Client: This site on a Halobacteroidaceae ferritin is a helical surface crowded with acidic and basic side chains, with nonpolar ones scattered between them. How does a nanobody compete with water for such a surface?

The target sequence is: MLSKKLVDELNEQLKYEFYSSHYYIALAAYFRKEDLDGIAHFFLEQAKEERFHAMKYFDFIDKIGEEIQIRTFEQPKGKFESIEEAFKAVVDHEEYMTERIYKMIKCAQNEHEYATASFLKWFVDEQVEEEHKAKNLLKKVQRIVEDSQGLLMLDNELSKRRFTPPKGTKI

The starting nanobody is: QVQLQESGGGLVQAGGSLRLSCAASGSISSIVGMGWYRQAPGKQRELVAVIFRRLKDYADSVKGRFTISRDNAKNTVYLQMDSLRPEDTAVYYCNAMQYGEGIIDYWGQGTQVTVSS

Predicted structure:
Amino acid sequence: MLSKKLVDELNEQLKYEFYSSHYYIALAAYFRKEDLDGIAHFFLEQAKEERFHAMKYFDFIDKIGEEIQIRTFEQPKGKFESIEEAFKAVVDHEEYMTERIYKMIKCAQNEHEYATASFLKWFVDEQVEEEHKAKNLLKKVQRIVEDSQGLLMLDNELSKRRFTPPKGTKI
Amino acid sequence: QVQLQESGGGLVQAGGSLRLSCAASGSISSIVGMGWYRQAPGKQRELVAVIFRRLKDYADSVKGRFTISRDNAKNTVYLQMDSLRPEDTAVYYCNAMQYGEGIIDYWGQGTQVTVSS
Repeated sequence: MLSKKLVDELNEQLKYEFYSSHYYIALAAYFRKEDLDGIAHFFLEQAKEERFHAMKYFDFIDKIGEEIQIRTFEQPKGKFESIEEAFKAVVDHEEYMTERIYKMIKCAQNEHEYATASFLKWFVDEQVEEEHKAKNLLKKVQRIVEDSQGLLMLDNELSKRRFTPPKGTKI
Repeated sequence: QVQLQESGGGLVQAGGSLRLSCAASGSISSIVGMGWYRQAPGKQRELVAVIFRRLKDYADSVKGRFTISRDNAKNTVYLQMDSLRPEDTAVYYCNAMQYGEGIIDYWGQGTQVTVSS
């Protein structure tokens, strides 16, 4: 039986994973307004990935016999001063999610909750990939600031993204 | 490899203050968080405070009395301990979390804090 603190942290993270899905939908809406439909599509696919992340927490909380709570979250930011600001916000968002996961795994280790720590390790590794992806995209955006042809090429490149859930995944 | 060097421990009267320091050296580029644990005689080592880039957390027993902070230029973490009580008496250990193959924890040698009545 997990502590009330750890169960609260897991349910709070479930909330933030759903929030992250909505965060990327808000980014997609921003890029649709900017007539960058390829980038918008990329973020809609990222939103699917974040929902998959949320459902991993959902399933884990259920498997360990604790109560799942669907919590309220704030409206994501939907307006940016520039495309570069939007991608900087993505890096910031992923770094914050990483810190939350590190805080939780530390809590689990301190309480000797090894199954929970093992579960969280998947997300530690996943966040390395999420930060890498976000940072690489920001670097590309920074290289093409004020280059409209470069931006359209990036838009076309990102239009090709498809999220495929790992096999055995349930919604 | 990461080496951690604590300093600042000692003897202090109840109600007093101490500041612990922990300097990290070695392969520090992938340290993702640092913190302080303590172990009193006959008790398990417990988390006191942890700091990441922007998030902090504290044990309930020290909230409002202890403050963790970080100097990134010096790769040093501090624990300001105010309003000390005899029950804060313990060996205090610095901890660093490093990402590698999973999460790797490094530990300092510990520094004694003794709070007298």

Consultant: It has to repay the cost of displacing water with a good fit in shape and charge. The complexes here are all modelled, so structures and binding outcomes alike are predictions, not measurements. Numbering runs sequentially along each chain, without an antibody scheme. Each candidate is compared with the baseline, the best design so far.

Client: What does D105W do in the binder's CDR3?

Consultant: D105W is predicted to weaken binding greatly. The aspartate forms a salt bridge with target K106, which a bulky, neutral tryptophan cannot do. The candidate has no reliable placement on the target, so blaming the lost charge is an inference.

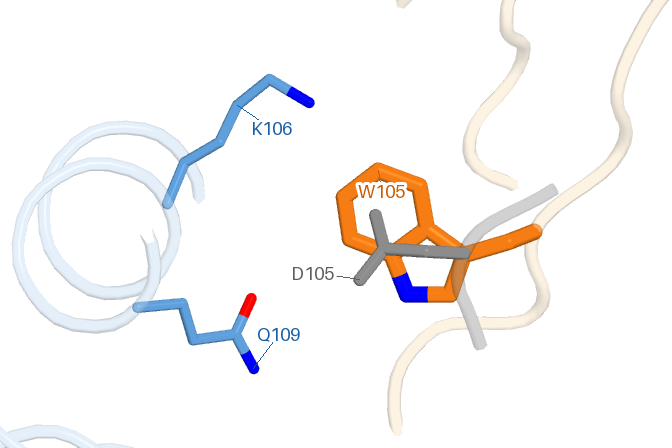
D105W beside target K106 and Q109, with the old side chain gray, the new one orange and target residues blue. Throughout, dashed lines are the polar contacts of just the one model drawn; the discussion ignores those that don't recur across predictions.

Client: And D57N, in CDR2?

Consultant: Computed binding goes down sharply. Binder D57 pairs with target K5 and rests against target K103. Asparagine has nearly the same shape but no charge, which suggests that the salt bridge matters, although the new contacts are uncertain.

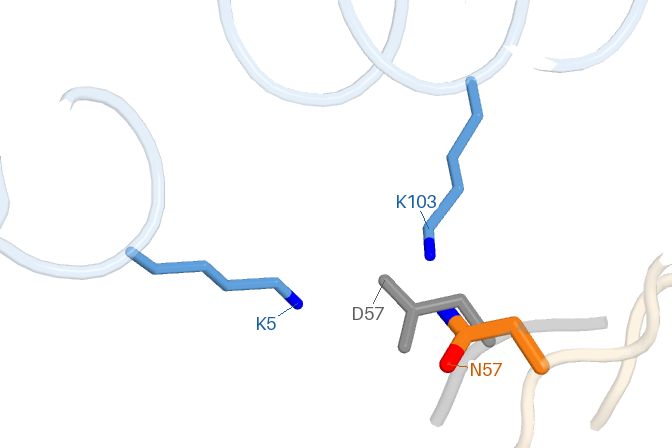
D57N with target K5 and K103.

Client: What about L55A in the same loop?

Consultant: L55A brings a large drop in computed binding. The leucine lies against target Y96, E99 and R100, with a backbone hydrogen bond to E99. No dependable pose emerges for alanine, which is probably too short to cover that surface.

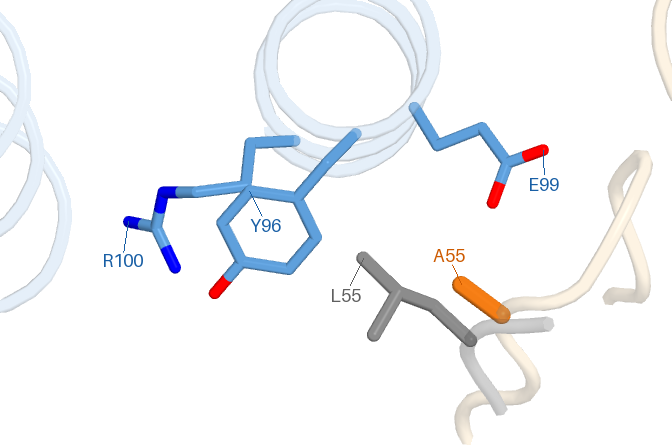
L55A with target Y96, E99 and R100.

Client: Suppose F52D and N95K come together?

Consultant: The pair is predicted to weaken binding severely. In CDR2, F52 sits against target E99, Y102 and K103, while N95 in CDR3 hydrogen-bonds to target K106. Each replacement could put like charges together, but the resulting arrangement is unclear and neither can be blamed alone.

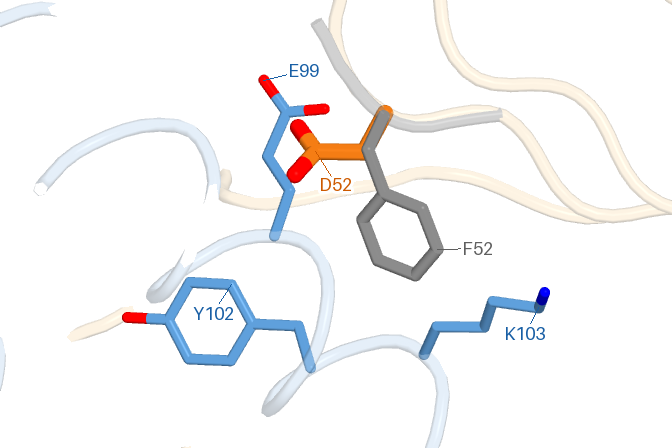
F52D laid onto the earlier pose, with target E99, Y102 and K103.

Client: How does D57S fare?

Consultant: Computed binding falls steeply, with no trustworthy pose. Like asparagine, serine can hydrogen-bond but cannot form a salt bridge with target K5. Both results suggest that polarity alone is insufficient here.

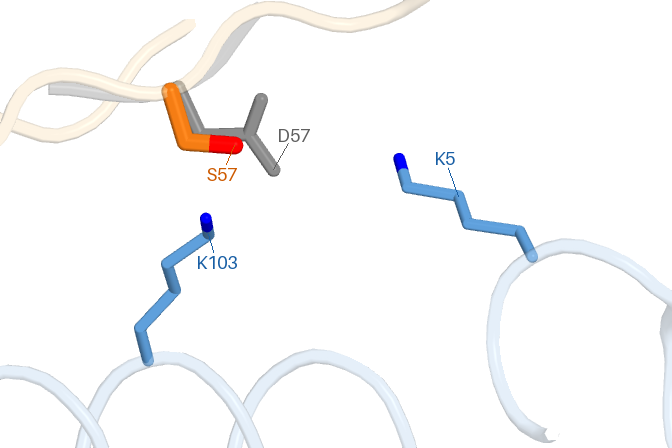
D57S with target K5 and K103.

Client: What happens with F52Y?

Consultant: It is predicted to weaken binding. Tyrosine keeps the ring that meets target E99, Y102 and K103, but adds a hydroxyl that may be hard to accommodate. Its placement is too uncertain to confirm that.

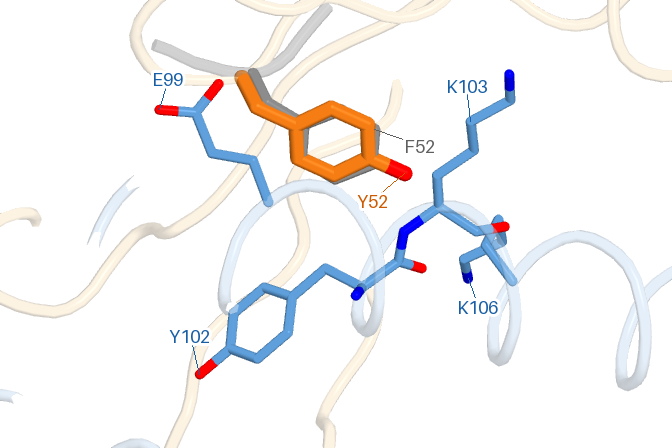
F52Y with target E99, Y102, K103 and K106.

Client: And F52R combined with R53K?

Consultant: Computed binding goes far down, so the starting design remains the baseline. The candidate gives up the aromatic ring and alters neighbouring R53, which forms a salt bridge with target E95 and contacts target E99. Two replacements and an unresolved pose leave the cause open.

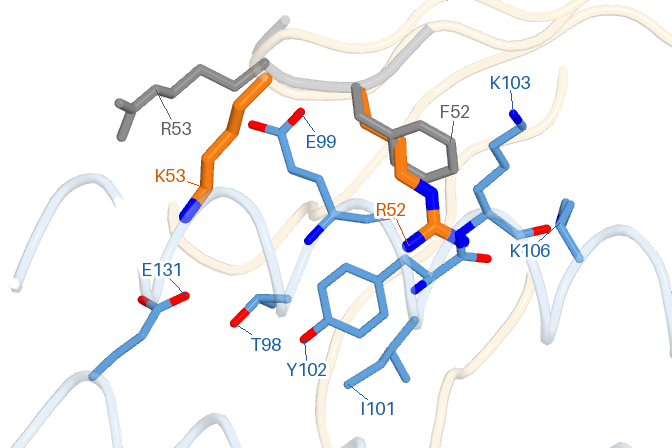
F52R and R53K laid onto the earlier pose, near target E99, Y102, K103 and E131.

Client: What does V32I do in CDR1?

Consultant: V32I is predicted to strengthen binding and becomes the baseline. Both side chains touch target Y102, and isoleucine's extra carbon may fill the space better. Elsewhere, binder Y37 gains a hydrogen bond to target N110 and binder F52 reaches target K106, while binder R54 loses its salt bridge to target D92.

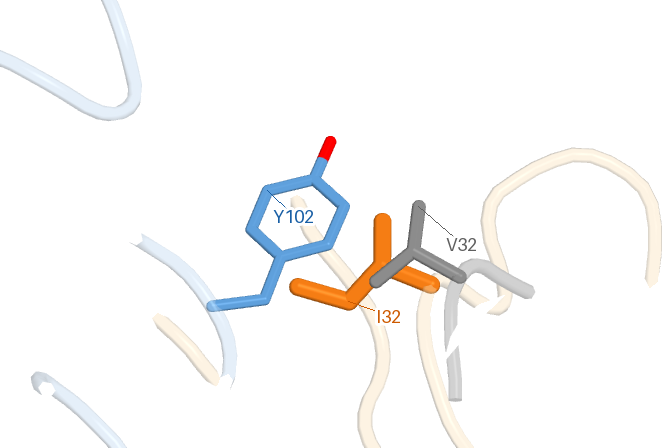
V32I with target Y102.

Client: What if that position then takes I32L?

Consultant: Computed binding goes down, and isoleucine stays. Leucine touches target T98 as well as Y102, but the nanobody shifts and its Y37 loses contact with target K106 and N110. Valine and isoleucine both branch next to the backbone, a shape that may suit this spot better.

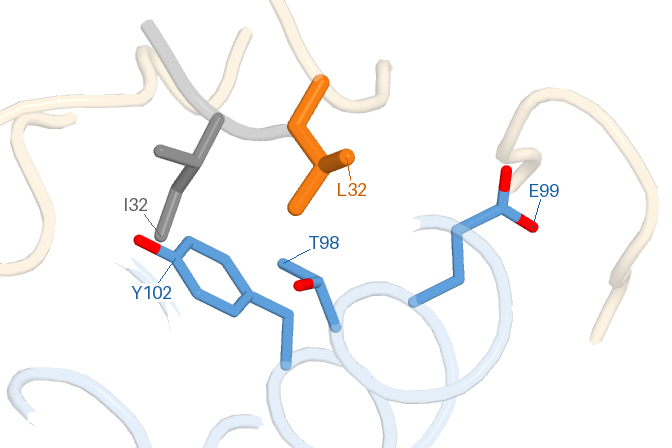
I32L with target T98, E99 and Y102.

Client: How does F52Y behave with I32 present?

Consultant: Here it is predicted to weaken binding greatly. The baseline phenylalanine nestles among target E99, Y102, K103 and K106, whereas the tyrosine candidate again has no convincing pose. The hydroxyl appears unwelcome in both backgrounds.

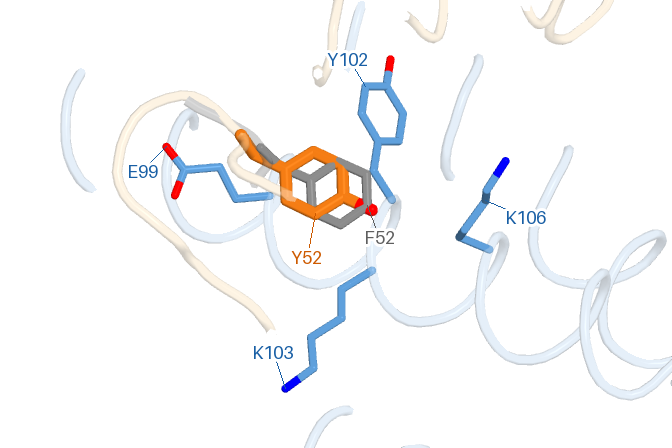
F52Y among target E99, Y102, K103 and K106.

Client: What about R53N together with E101P?

Consultant: Computed binding goes up sharply, and both enter the baseline. Binder R53 pairs with target E131 in the preceding model but also lies near positive K135. Asparagine removes that possible repulsion, and the position makes a backbone hydrogen bond to target E99. In CDR3, E101 has a backbone hydrogen bond to target K121, whereas proline only grazes target D125 and V128. Charge relief or a stiffer loop could explain the gain, but neither replacement is isolated.

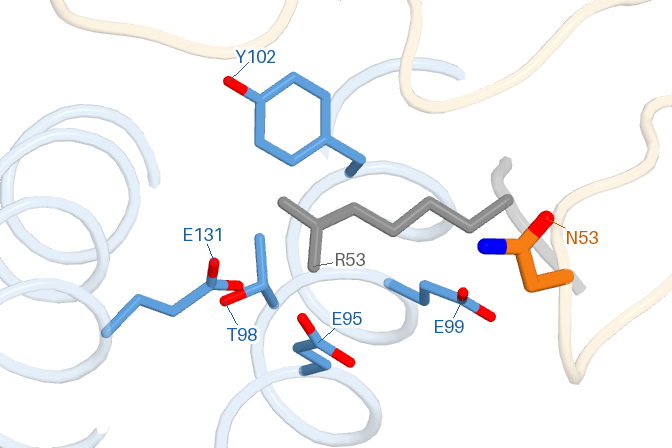
R53N with target E95, E99, Y102 and E131.

Client: And P101R from there?

Consultant: Computed binding is essentially unchanged, so proline stays. Its light touch on target D125 and V128 gives way to an arginine with no lasting contact. Proline itself therefore seems dispensable, which argues against loop stiffening as the reason for the previous gain.

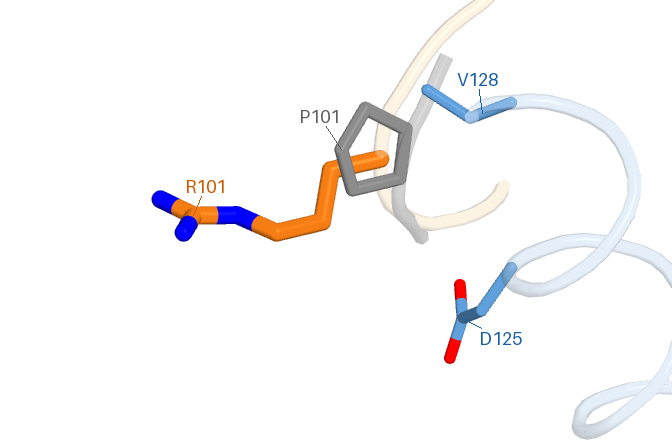
P101R with target D125 and V128.

Client: What do G100L and I103L do in CDR3?

Consultant: Together they are predicted to weaken binding substantially. Binder G100 makes a backbone hydrogen bond to target Y102, while leucine there finds no stable partner. Binder L103 keeps the contact with target I105 and adds V124. Losing glycine may disturb the loop, though either replacement could contribute.

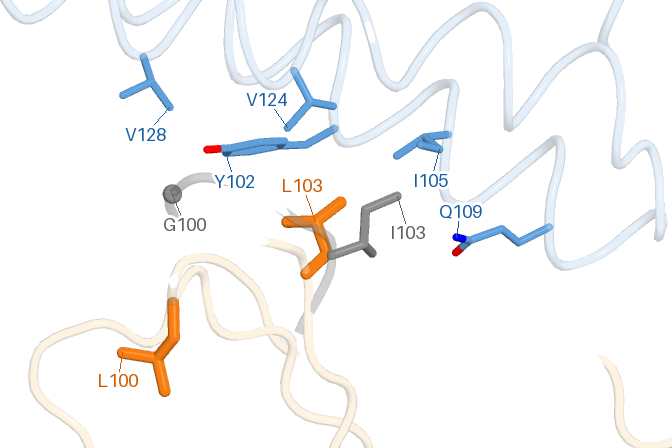
G100L and I103L with target Y102, I105, V124 and V128.

Client: How about K56Y with G100P?

Consultant: Computed binding goes down. In CDR2, position 56 only brushes target K103 with either side chain. Proline at binder position 100 trades the backbone hydrogen bond to target Y102 for contact with target V128, possibly a poor exchange.

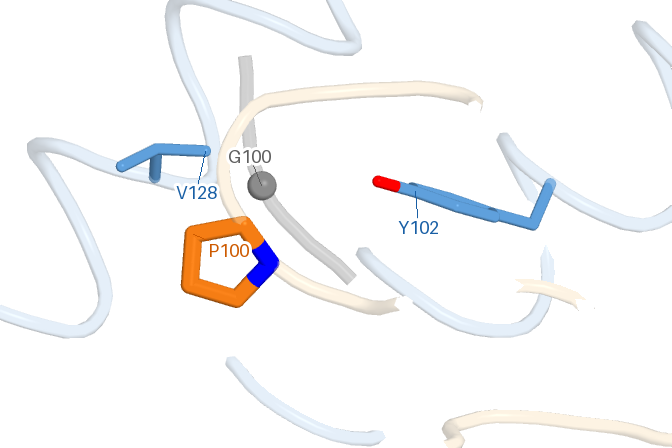
G100P with target Y102 and V128.

Client: What does F52L do?

Consultant: It sends computed binding far down. Phenylalanine spans target E99, Y102 and K103, but leucine reaches only E99, and binder R54 loses its salt bridge to target E95. The site seems to need a broad, flat ring as well as hydrophobicity.

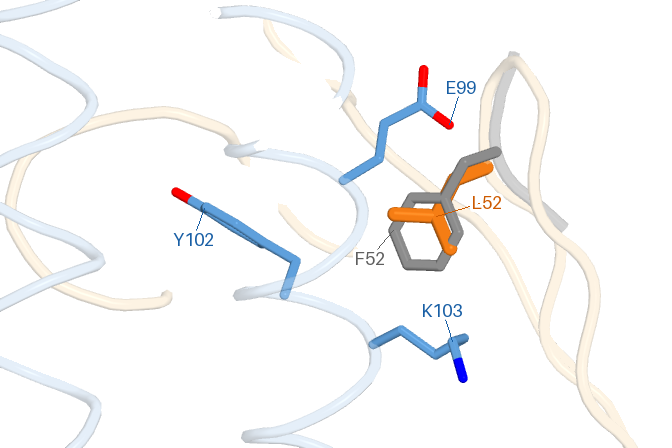
F52L with target E99, Y102 and K103.

Client: And Q98I in CDR3?

Consultant: Q98I is predicted to weaken binding. Glutamine scarcely meets target Y102 and isoleucine holds no contact, so the local contacts explain little. Farther away, framework Q44 and L47 lose hydrogen bonds to target H112 and N110 while binder Y37 gains contacts, suggesting an indirect effect.

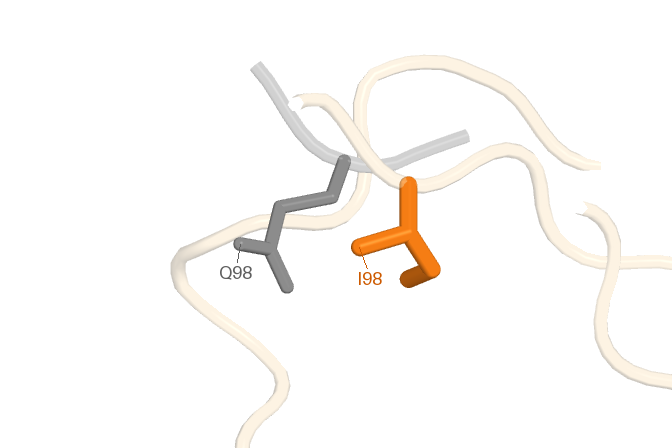
Q98I, with no target residue near enough to draw.

Client: What does G100P do alone?

Consultant: Computed binding drops steeply. The backbone hydrogen bond to target Y102 disappears, proline finds no steady partner, and the nanobody shifts. Every candidate replacing this glycine loses ground, consistent with a need for its small size or backbone freedom. Why the loss is milder alongside K56Y is unclear.

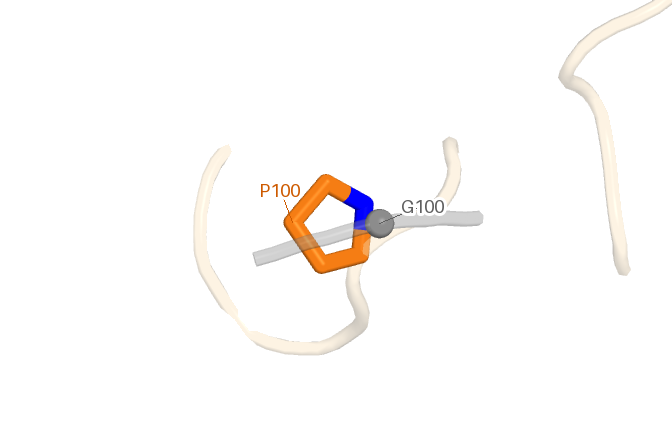
G100P, with the old binder laid onto the new pose and no target residue near enough to draw.

Client: What about Y99R in CDR3?

Consultant: Y99R is predicted to strengthen binding and is carried forward. Tyrosine lies against target T98, Y102, V128 and E131, hydrogen-bonding to E131. Arginine instead forms a salt bridge with E131, despite target K135 nearby. Binder M97 and Q98 also gain contacts with target Y102, and binder I103 with target V124, so the benefit may combine charge pairing with a better-seated loop.

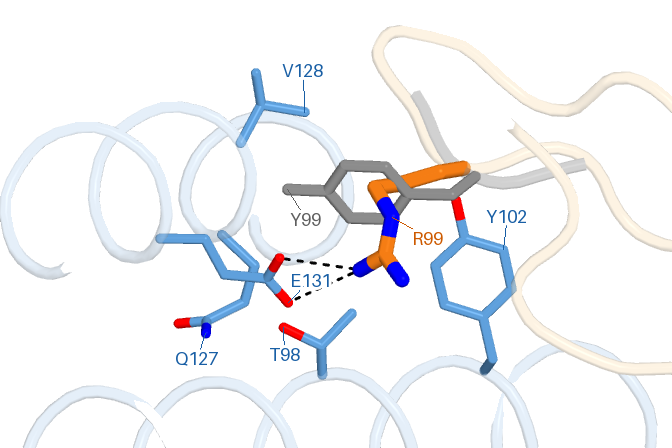
Y99R with target T98, Y102, V128 and E131.

Client: Which design is best overall?

Consultant: The one carrying V32I, R53N, Y99R and E101P, whose computed binding is far above that of the starting design.

Its sequence is: QVQLQESGGGLVQAGGSLRLSCAASGSISSIIGMGWYRQAPGKQRELVAVIFNRLKDYADSVKGRFTISRDNAKNTVYLQMDSLRPEDTAVYYCNAMQRGPGIIDYWGQGTQVTVSS

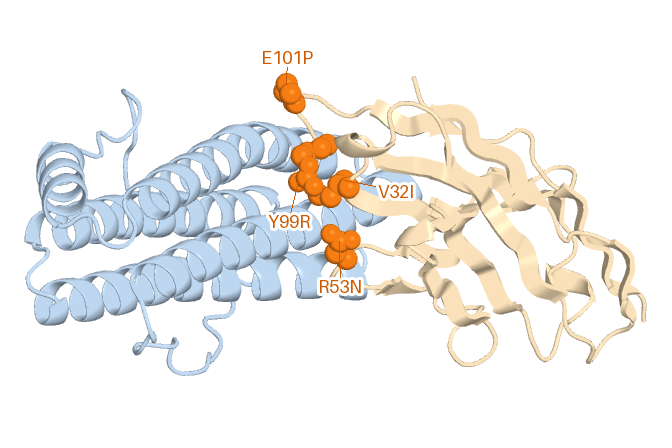
The whole final complex, with the target pale blue, the binder pale orange and side chains that differ from the start as orange spheres.

Client: So what does this target want from a binder?

Consultant: The predictions favor a closely fitted nonpolar centre, with binder I32, F52 and L55 covering the target helix from Y96 to K103. Around it they favor matched charges: binder D57 and D105 face target K5 and K106, binder R54 meets target D92, E95 and E99, and binder R99 pairs with target E131. They also favor glycine at binder position 100, while 101 accepts proline or arginine. Neutral N53 belongs to the best binder, though its own contribution is not isolated.

They argue against removing those aspartates, shortening L55, exchanging I32 for leucine, or replacing F52 even with a similar residue. Q98I adds a caution: a binder residue with little direct contact can still affect computed binding.